# Substitutions at the interface between a nanobody and dihydroneopterin aldolase

The target was 7,8-dihydroneopterin aldolase from an unclassified bacterium: MNTLRLKNMKIFAYHGVNNYEKKFGAEFQIDLEITYDNNKSFISDKLKDVINYEEVYVDVEYCVKENKYNLIEALAEEILNFIMLKYTVVETSVVRVRKPFAPIKGIFDNIEFEIAKKRSDYE

The starting binder was a nanobody of 125 residues: QVQLVETGGGLVQTGGSLRLSCKASGRVDSIYDMGWFRQAPGKERDFVAKIRWFGDKTTYADSVKGRFTISRDNASNMVYLLMNNLKPEDTAVYYCAAKISSSSGDDDSGAYDYWGQGTQVTVSS

The site was a largely helical surface of the target, where Tyr62, Phe82 and Leu85 offered aromatic and aliphatic faces among the charged residues Asp59, Glu66, Glu78 and Lys86. The nanobody, numbered here sequentially along its chain, approached it with all three CDR loops. All structures and outcomes below were computed rather than measured.

## The surroundings of Tyr62 and Glu66

The first trial introduced Gly55Val/Lys99Arg, and this variant was predicted to be a much weaker binder than the starting design. Gly55 in CDR2 had only grazed the target's Leu85, whereas Lys99 in CDR3 had rested against Tyr62 and formed a salt bridge with Glu66. The variant could not be placed reliably on the target. Arginine keeps the charge but has a bulkier tip, and valine restricts a backbone that glycine leaves flexible, so either could have been responsible.

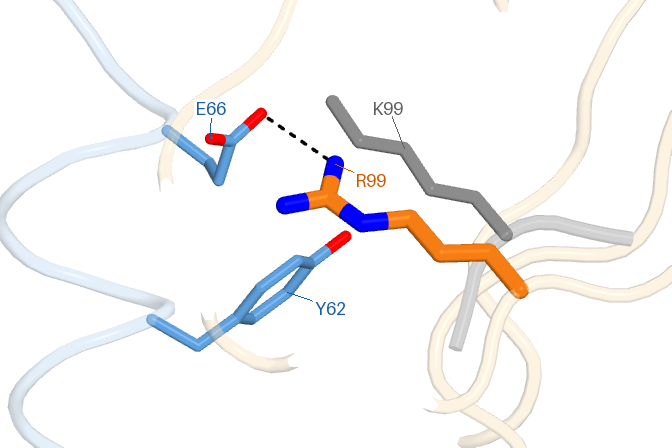
Lys99Arg is shown near the target's Tyr62 and Glu66, with the old side chain in gray, the new one in orange and target residues in blue. Here and below, any dashes link polar atoms that lie close in one sampled model; some don't hold up in repeat predictions, and the text doesn't count them.

For Tyr32Trp/Ser101Asp, predicted binding was weakened relative to the best design so far. Tyr32 in CDR1 had hydrogen-bonded to the target's Asp59 and lain against Asp59, Tyr62 and Phe82, while Ser101 in CDR3 had just brushed Tyr62. Again the binding geometry was uncertain. Tryptophan lacks the hydroxyl and aspartate brings negative charge toward an acidic surface, but their effects could not be separated.

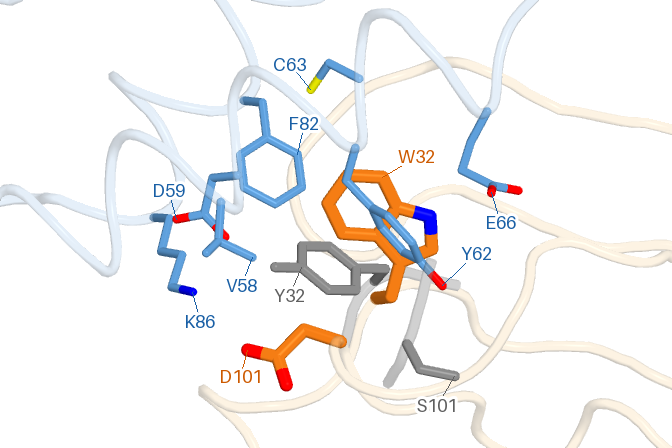
Tyr32Trp/Ser101Asp is shown with target residues including Asp59, Tyr62 and Phe82.

In modelled binding, the Asp106Gly variant was improved. Asp106 in CDR3 had sat close to the target's Glu66, placing like charges together. The glycine made no consistent contact, so the gain probably came from relieving that repulsion. This variant became the best design so far.

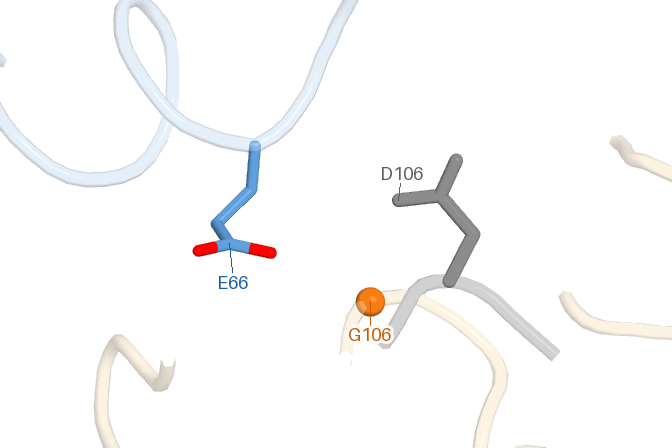
Asp106Gly is shown beside the target's Glu66.

The next trial, Lys99Leu, was estimated to diminish binding greatly. Leucine could not form the salt bridge with the target's Glu66 and hardly reached Tyr62, against which the binder's Asp33 and Ser102 also ceased to pack. New links from the binder's Arg27 to Glu55 and Lys57 to Asn67 did not compensate. Lysine seemed to suit this spot by laying its chain along a ring while delivering its charge to a carboxylate.

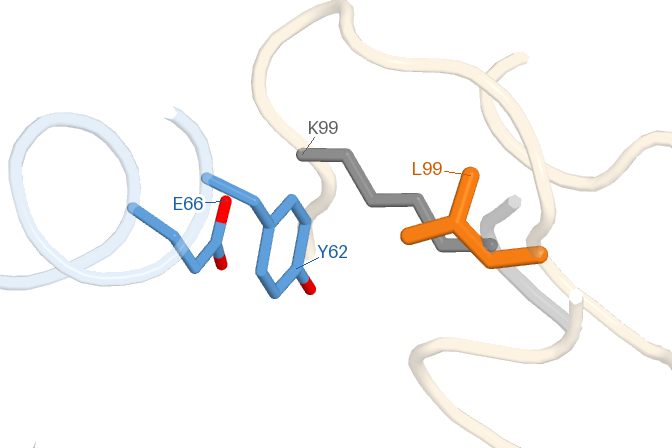
Lys99Leu is shown with the target's Tyr62 and Glu66.

## CDR1 and CDR2 over Phe82

Bearing the Arg52Gly substitution, the nanobody was expected to bind far less strongly. Arg52 in CDR2 had lain across the target's Tyr62 and Phe82 and formed a salt bridge with Glu78. With the side chain removed, no dependable binding arrangement emerged, suggesting that this long, cationic residue helped to anchor the binder.

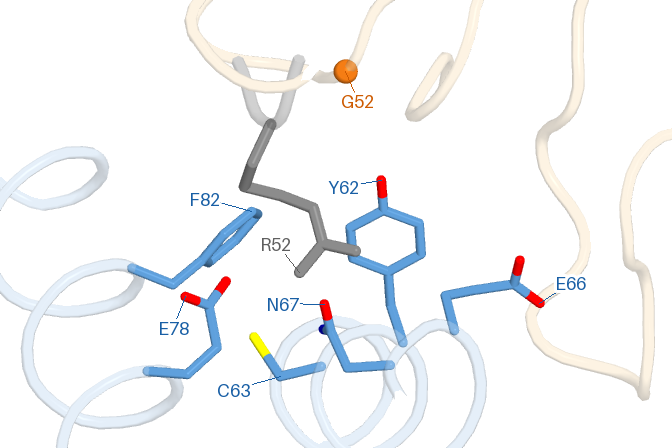
Arg52Gly is shown with target residues including Tyr62, Glu78 and Phe82.

As a variant of the best design so far, Tyr32Asn/Arg52Glu was a much weaker binder in the prediction. Both original residues had contacted the target's Tyr62 and Phe82, and the variant's position on the target was left in doubt. Asparagine offers little surface to aromatic rings, and glutamate would face Glu78 with a like charge. Either change could plausibly account for the loss.

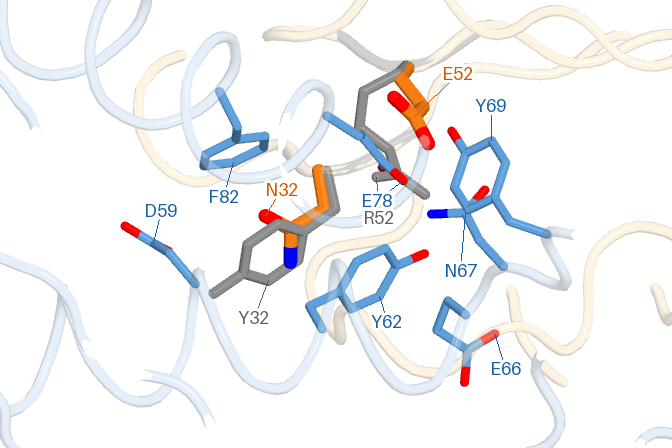
Tyr32Asn/Arg52Glu, overlaid on the earlier design's pose, is shown with target residues including Asp59, Tyr62, Glu78 and Phe82.

With Tyr32Arg alone, computed binding was weakened. The arginine retained contact with the target's Tyr62 and Phe82, reached Val58, and replaced the hydrogen bond to Asp59 with salt bridges to Asp59 and Glu55. The binder's Lys57 also hydrogen-bonded to Asn67. However, the new positive charge lay near the target's Lys86, and that repulsion, together with the loss of the ring, may have outweighed the added pairing.

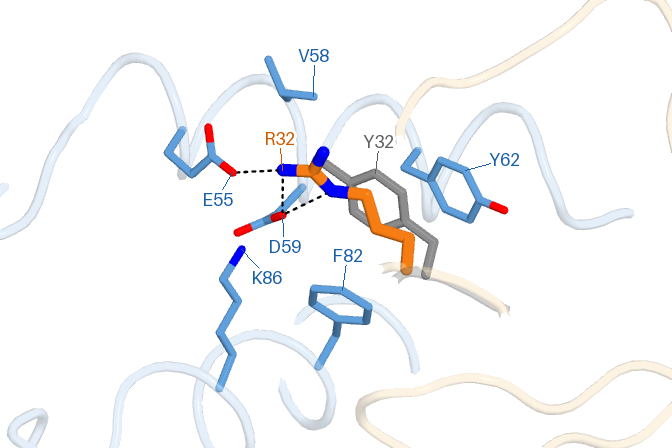
Tyr32Arg is shown with the target's Glu55, Val58, Asp59, Tyr62, Phe82 and Lys86.

The Arg52Ser/Phe54Tyr variant was severely impaired in predicted binding. In CDR2, Tyr54 covered the target's Phe82, Leu85 and Lys86 just as phenylalanine had, but Ser52 kept none of the arginine's contacts. The binder's Asp33 lost its packing against Tyr62, while Lys57 gained the hydrogen bond to Asn67. Given the result with glycine, shortening residue 52 was the likelier cause, although Phe54Tyr was not tested alone.

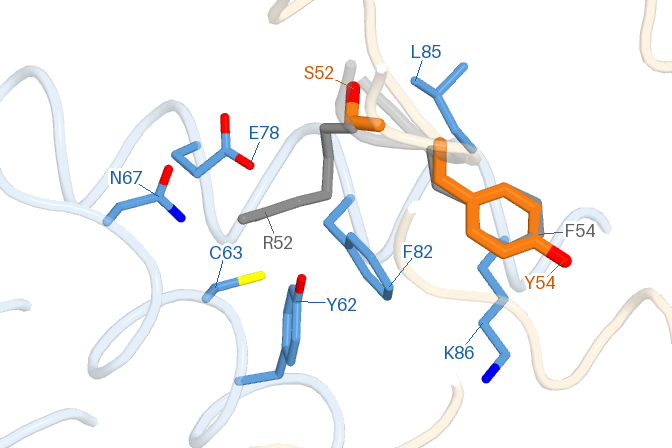
Arg52Ser/Phe54Tyr is shown with target residues including Tyr62, Glu78, Phe82, Leu85 and Lys86.

## CDR3 along the Tyr62 helix

Modelling indicated that Ser101Phe sharply diminished binding. Serine had made slight contact with the target's Tyr62, and the larger phenylalanine found no steady partner. The binder's Asp33 again lost its packing against Tyr62, and the bond between Lys57 and the target's Asn67 reappeared. The ring may have disturbed the loop, but these small changes did not fully explain so large a loss.

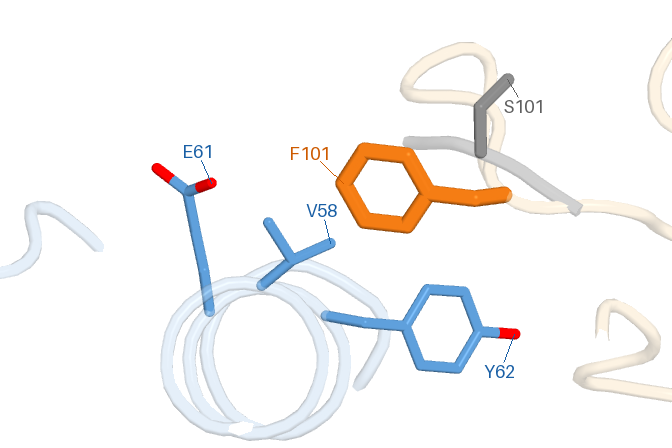
Ser101Phe is shown with the target's Val58, Glu61 and Tyr62.

Carrying Gly105Tyr, the nanobody was predicted to bind more strongly. Gly105 had made no lasting contact, whereas the tyrosine lay against the target's Tyr62, Lys65 and Glu66, probably providing useful buried surface. The binder's Lys50 gained a salt bridge with Glu66, and Arg52 a hydrogen bond to Asn67. In exchange, the binder's Asp29 lost its backbone hydrogen bond to Lys86, Ser102 loosened from Tyr62, and Asp33 came near the like charge of Glu66. The substitution was carried forward with Asp106Gly.

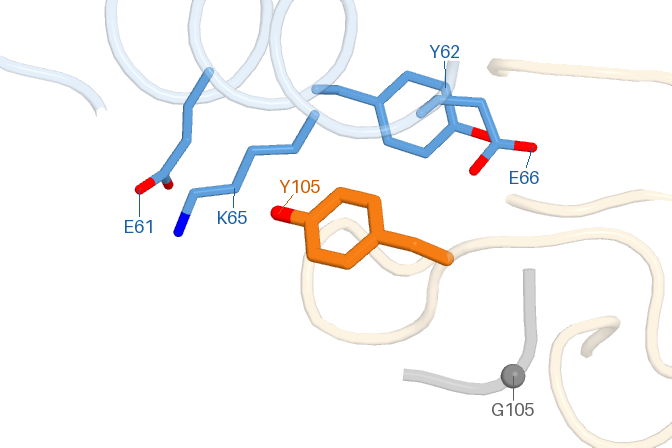
Gly105Tyr, with the old binder overlaid on the new pose, is shown with the target's Glu61, Tyr62, Lys65 and Glu66.

Tyr32Leu/Gly106Leu gave a far weaker predicted binder than the best design so far. Leu32 kept tyrosine's packing partners but could not hydrogen-bond to the target's Asp59. Gly106 had by now formed a backbone hydrogen bond to Glu66; Leu106 instead bonded to Glu61 and lay against Val58, Glu61 and Tyr62. The binder shifted, and Tyr105 left Lys65 and Glu66. New polar links from the binder's Arg27, Lys57 and Ser101 did not make up the loss, which could not be assigned to either leucine alone.

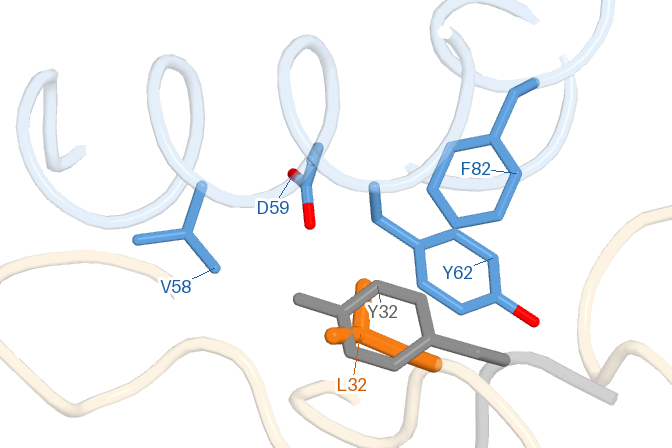
Tyr32Leu is shown with the target's Val58, Asp59, Tyr62 and Phe82.

## Loop positions in and around the site

For Asp56Thr/Ser102Gly, computed binding was improved, and both substitutions were retained. Asp56 in CDR2 had lacked a stable contact, and threonine only grazed the target's Glu78. In CDR3, Gly102 brushed Val58 and Tyr62 as serine had. The contacts therefore did not explain the gain. Removing a negative charge near Glu78 or freeing the CDR3 backbone might have helped, but neither was isolated.

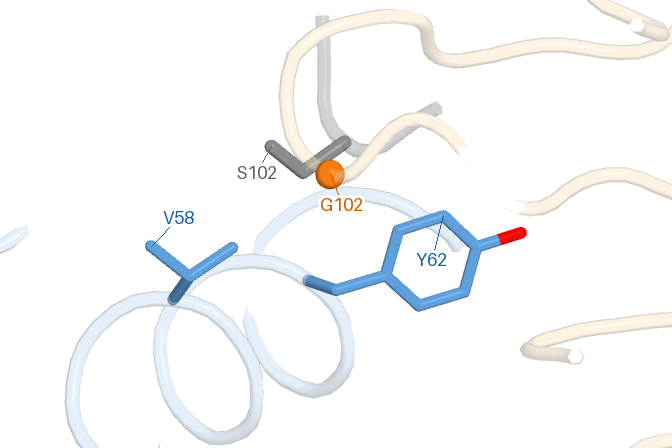
Ser102Gly is shown with the target's Val58 and Tyr62.

In predicted binding, the Tyr32Val variant was heavily impaired. Valine still touched the target's Tyr62 and Phe82 but lost all contact with Asp59. The effect also spread to CDR2, where Arg52 came away from Tyr62 and Lys57 from Asn67 and Tyr69. Together with the earlier replacements, this suggested that position 32 needed tyrosine's particular combination of ring size and hydroxyl.

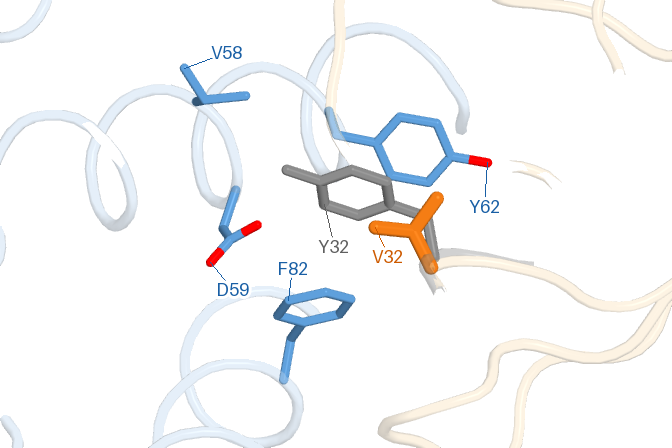
Tyr32Val is shown with the target's Val58, Asp59, Tyr62 and Phe82.

Ser109Pro was estimated to leave binding essentially unchanged. Neither residue at this CDR3 position engaged the target consistently, and the only addition was packing of the binder's Lys99 against Glu66. The loop apparently tolerated proline here, but the substitution was not kept.

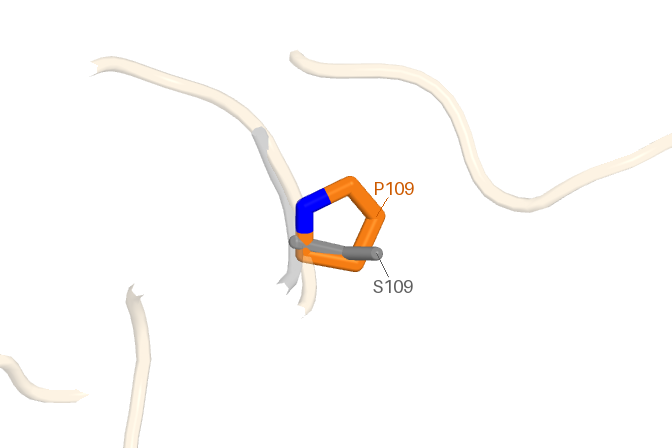
Ser109Pro is shown with no target residue close enough to be drawn.

Bearing Asp29Ser/Asp108Pro, the nanobody was expected to bind much less strongly. Residue 29 in CDR1 only skimmed the target's Lys86 before and after, and residue 108 in CDR3 had no steady contact in either form. Elsewhere, the binder's Tyr105 gained contact with Glu61 and Asp33 moved away from Glu66, but Lys50 lost its salt bridge to Glu66 and Arg52 its hydrogen bond to Asn67. The damage thus appeared indirect, perhaps arising through altered loop shape.

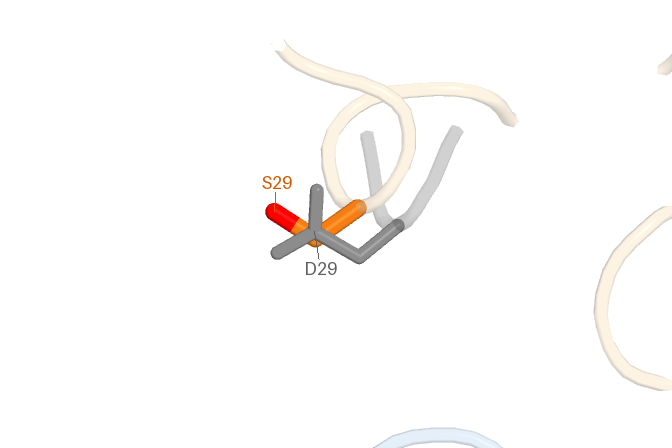
Asp29Ser is shown without target residues, none being near enough to draw.

Thr58Ile was predicted to be about as effective a binder as the best design so far. Neither threonine nor isoleucine at this CDR2 position made a persistent contact, so the added hydrophobic surface presumably had nothing to meet. It was not carried forward.

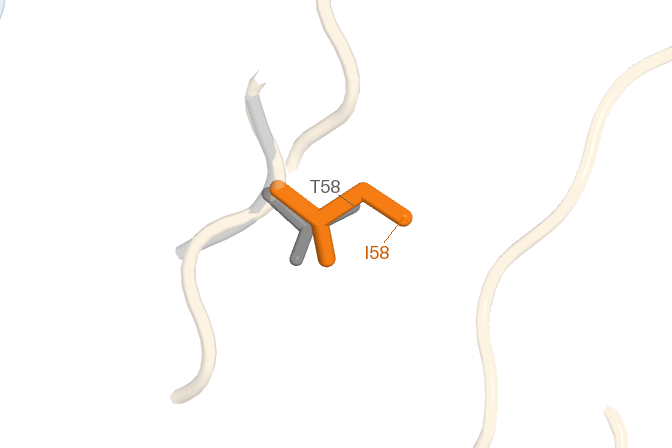
Thr58Ile is shown with no target residue within drawing range.

For Asp29Ser alone, modelled binding was about the same, and the substitution was not adopted. Serine, like aspartate, made only marginal contact with the target's Lys86. This implicated Asp108Pro, by itself or in combination, in the earlier loss, possibly because proline constrained the loop carrying Tyr105.

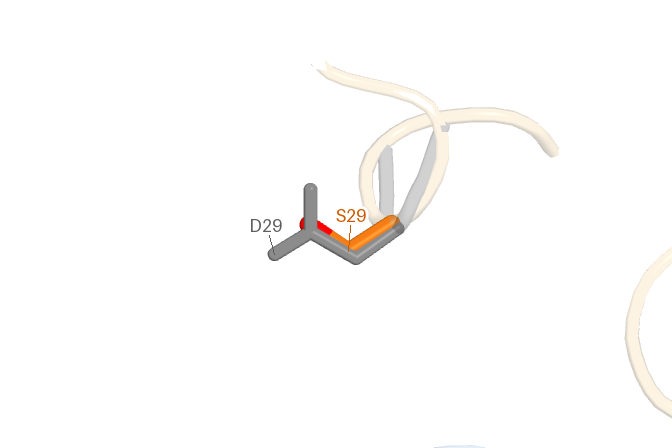
Asp29Ser is shown as a single substitution, with no target residue near enough to appear.

## The interface as a whole

The best design overall carried Asp56Thr/Ser102Gly/Gly105Tyr/Asp106Gly. It was predicted to bind far better than the starting nanobody, and its interface was modelled with confidence.

Its sequence was: QVQLVETGGGLVQTGGSLRLSCKASGRVDSIYDMGWFRQAPGKERDFVAKIRWFGTKTTYADSVKGRFTISRDNASNMVYLLMNNLKPEDTAVYYCAAKISGSSYGDDSGAYDYWGQGTQVTVSS

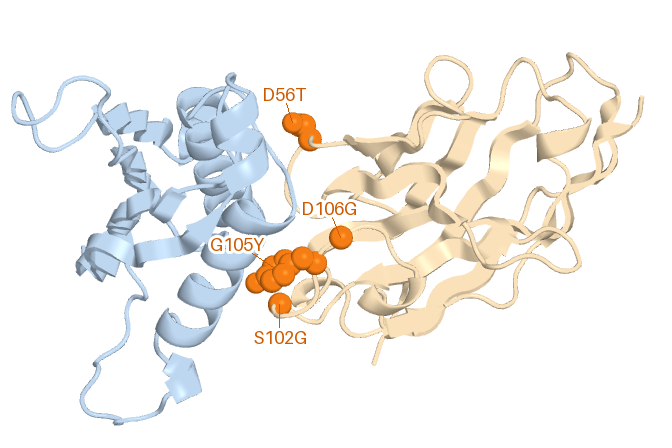
The whole final complex is shown with the target in pale blue, the binder in pale orange and the side chains that differ from the start as orange spheres.

The predictions favored a binder that surrounded the target's Tyr62 and Phe82 while complementing the nearby acids. This meant tyrosine at binder position 32, to meet both rings and bond to Asp59, a long arginine at 52 across the same rings, and lysine at 99 to span Tyr62 and Glu66. Tyrosine at 105 extended the interface over Lys65 and Glu66, beside a glycine at 106 whose backbone bonded to Glu66. The binder's Phe54 covered Phe82, Leu85 and Lys86, Asp33 hydrogen-bonded to Tyr62, Lys50 paired with Glu66, and Lys57 rested against Asn67 and Tyr69, although none of these four was varied alone.

The predictions disfavored replacing Tyr32, shortening Arg52, removing the charge at 99, and placing an acid at 106 or a bulky ring at 101; proline at 108 was also suspect. The binder's Asp33 and Asp107 remained near the like charge of Glu66, and whether replacing them would help was untested. The single substitutions at 29, 58 and 109 mattered little, and new contacts offered no predicted advantage when they came at the expense of those around Tyr62.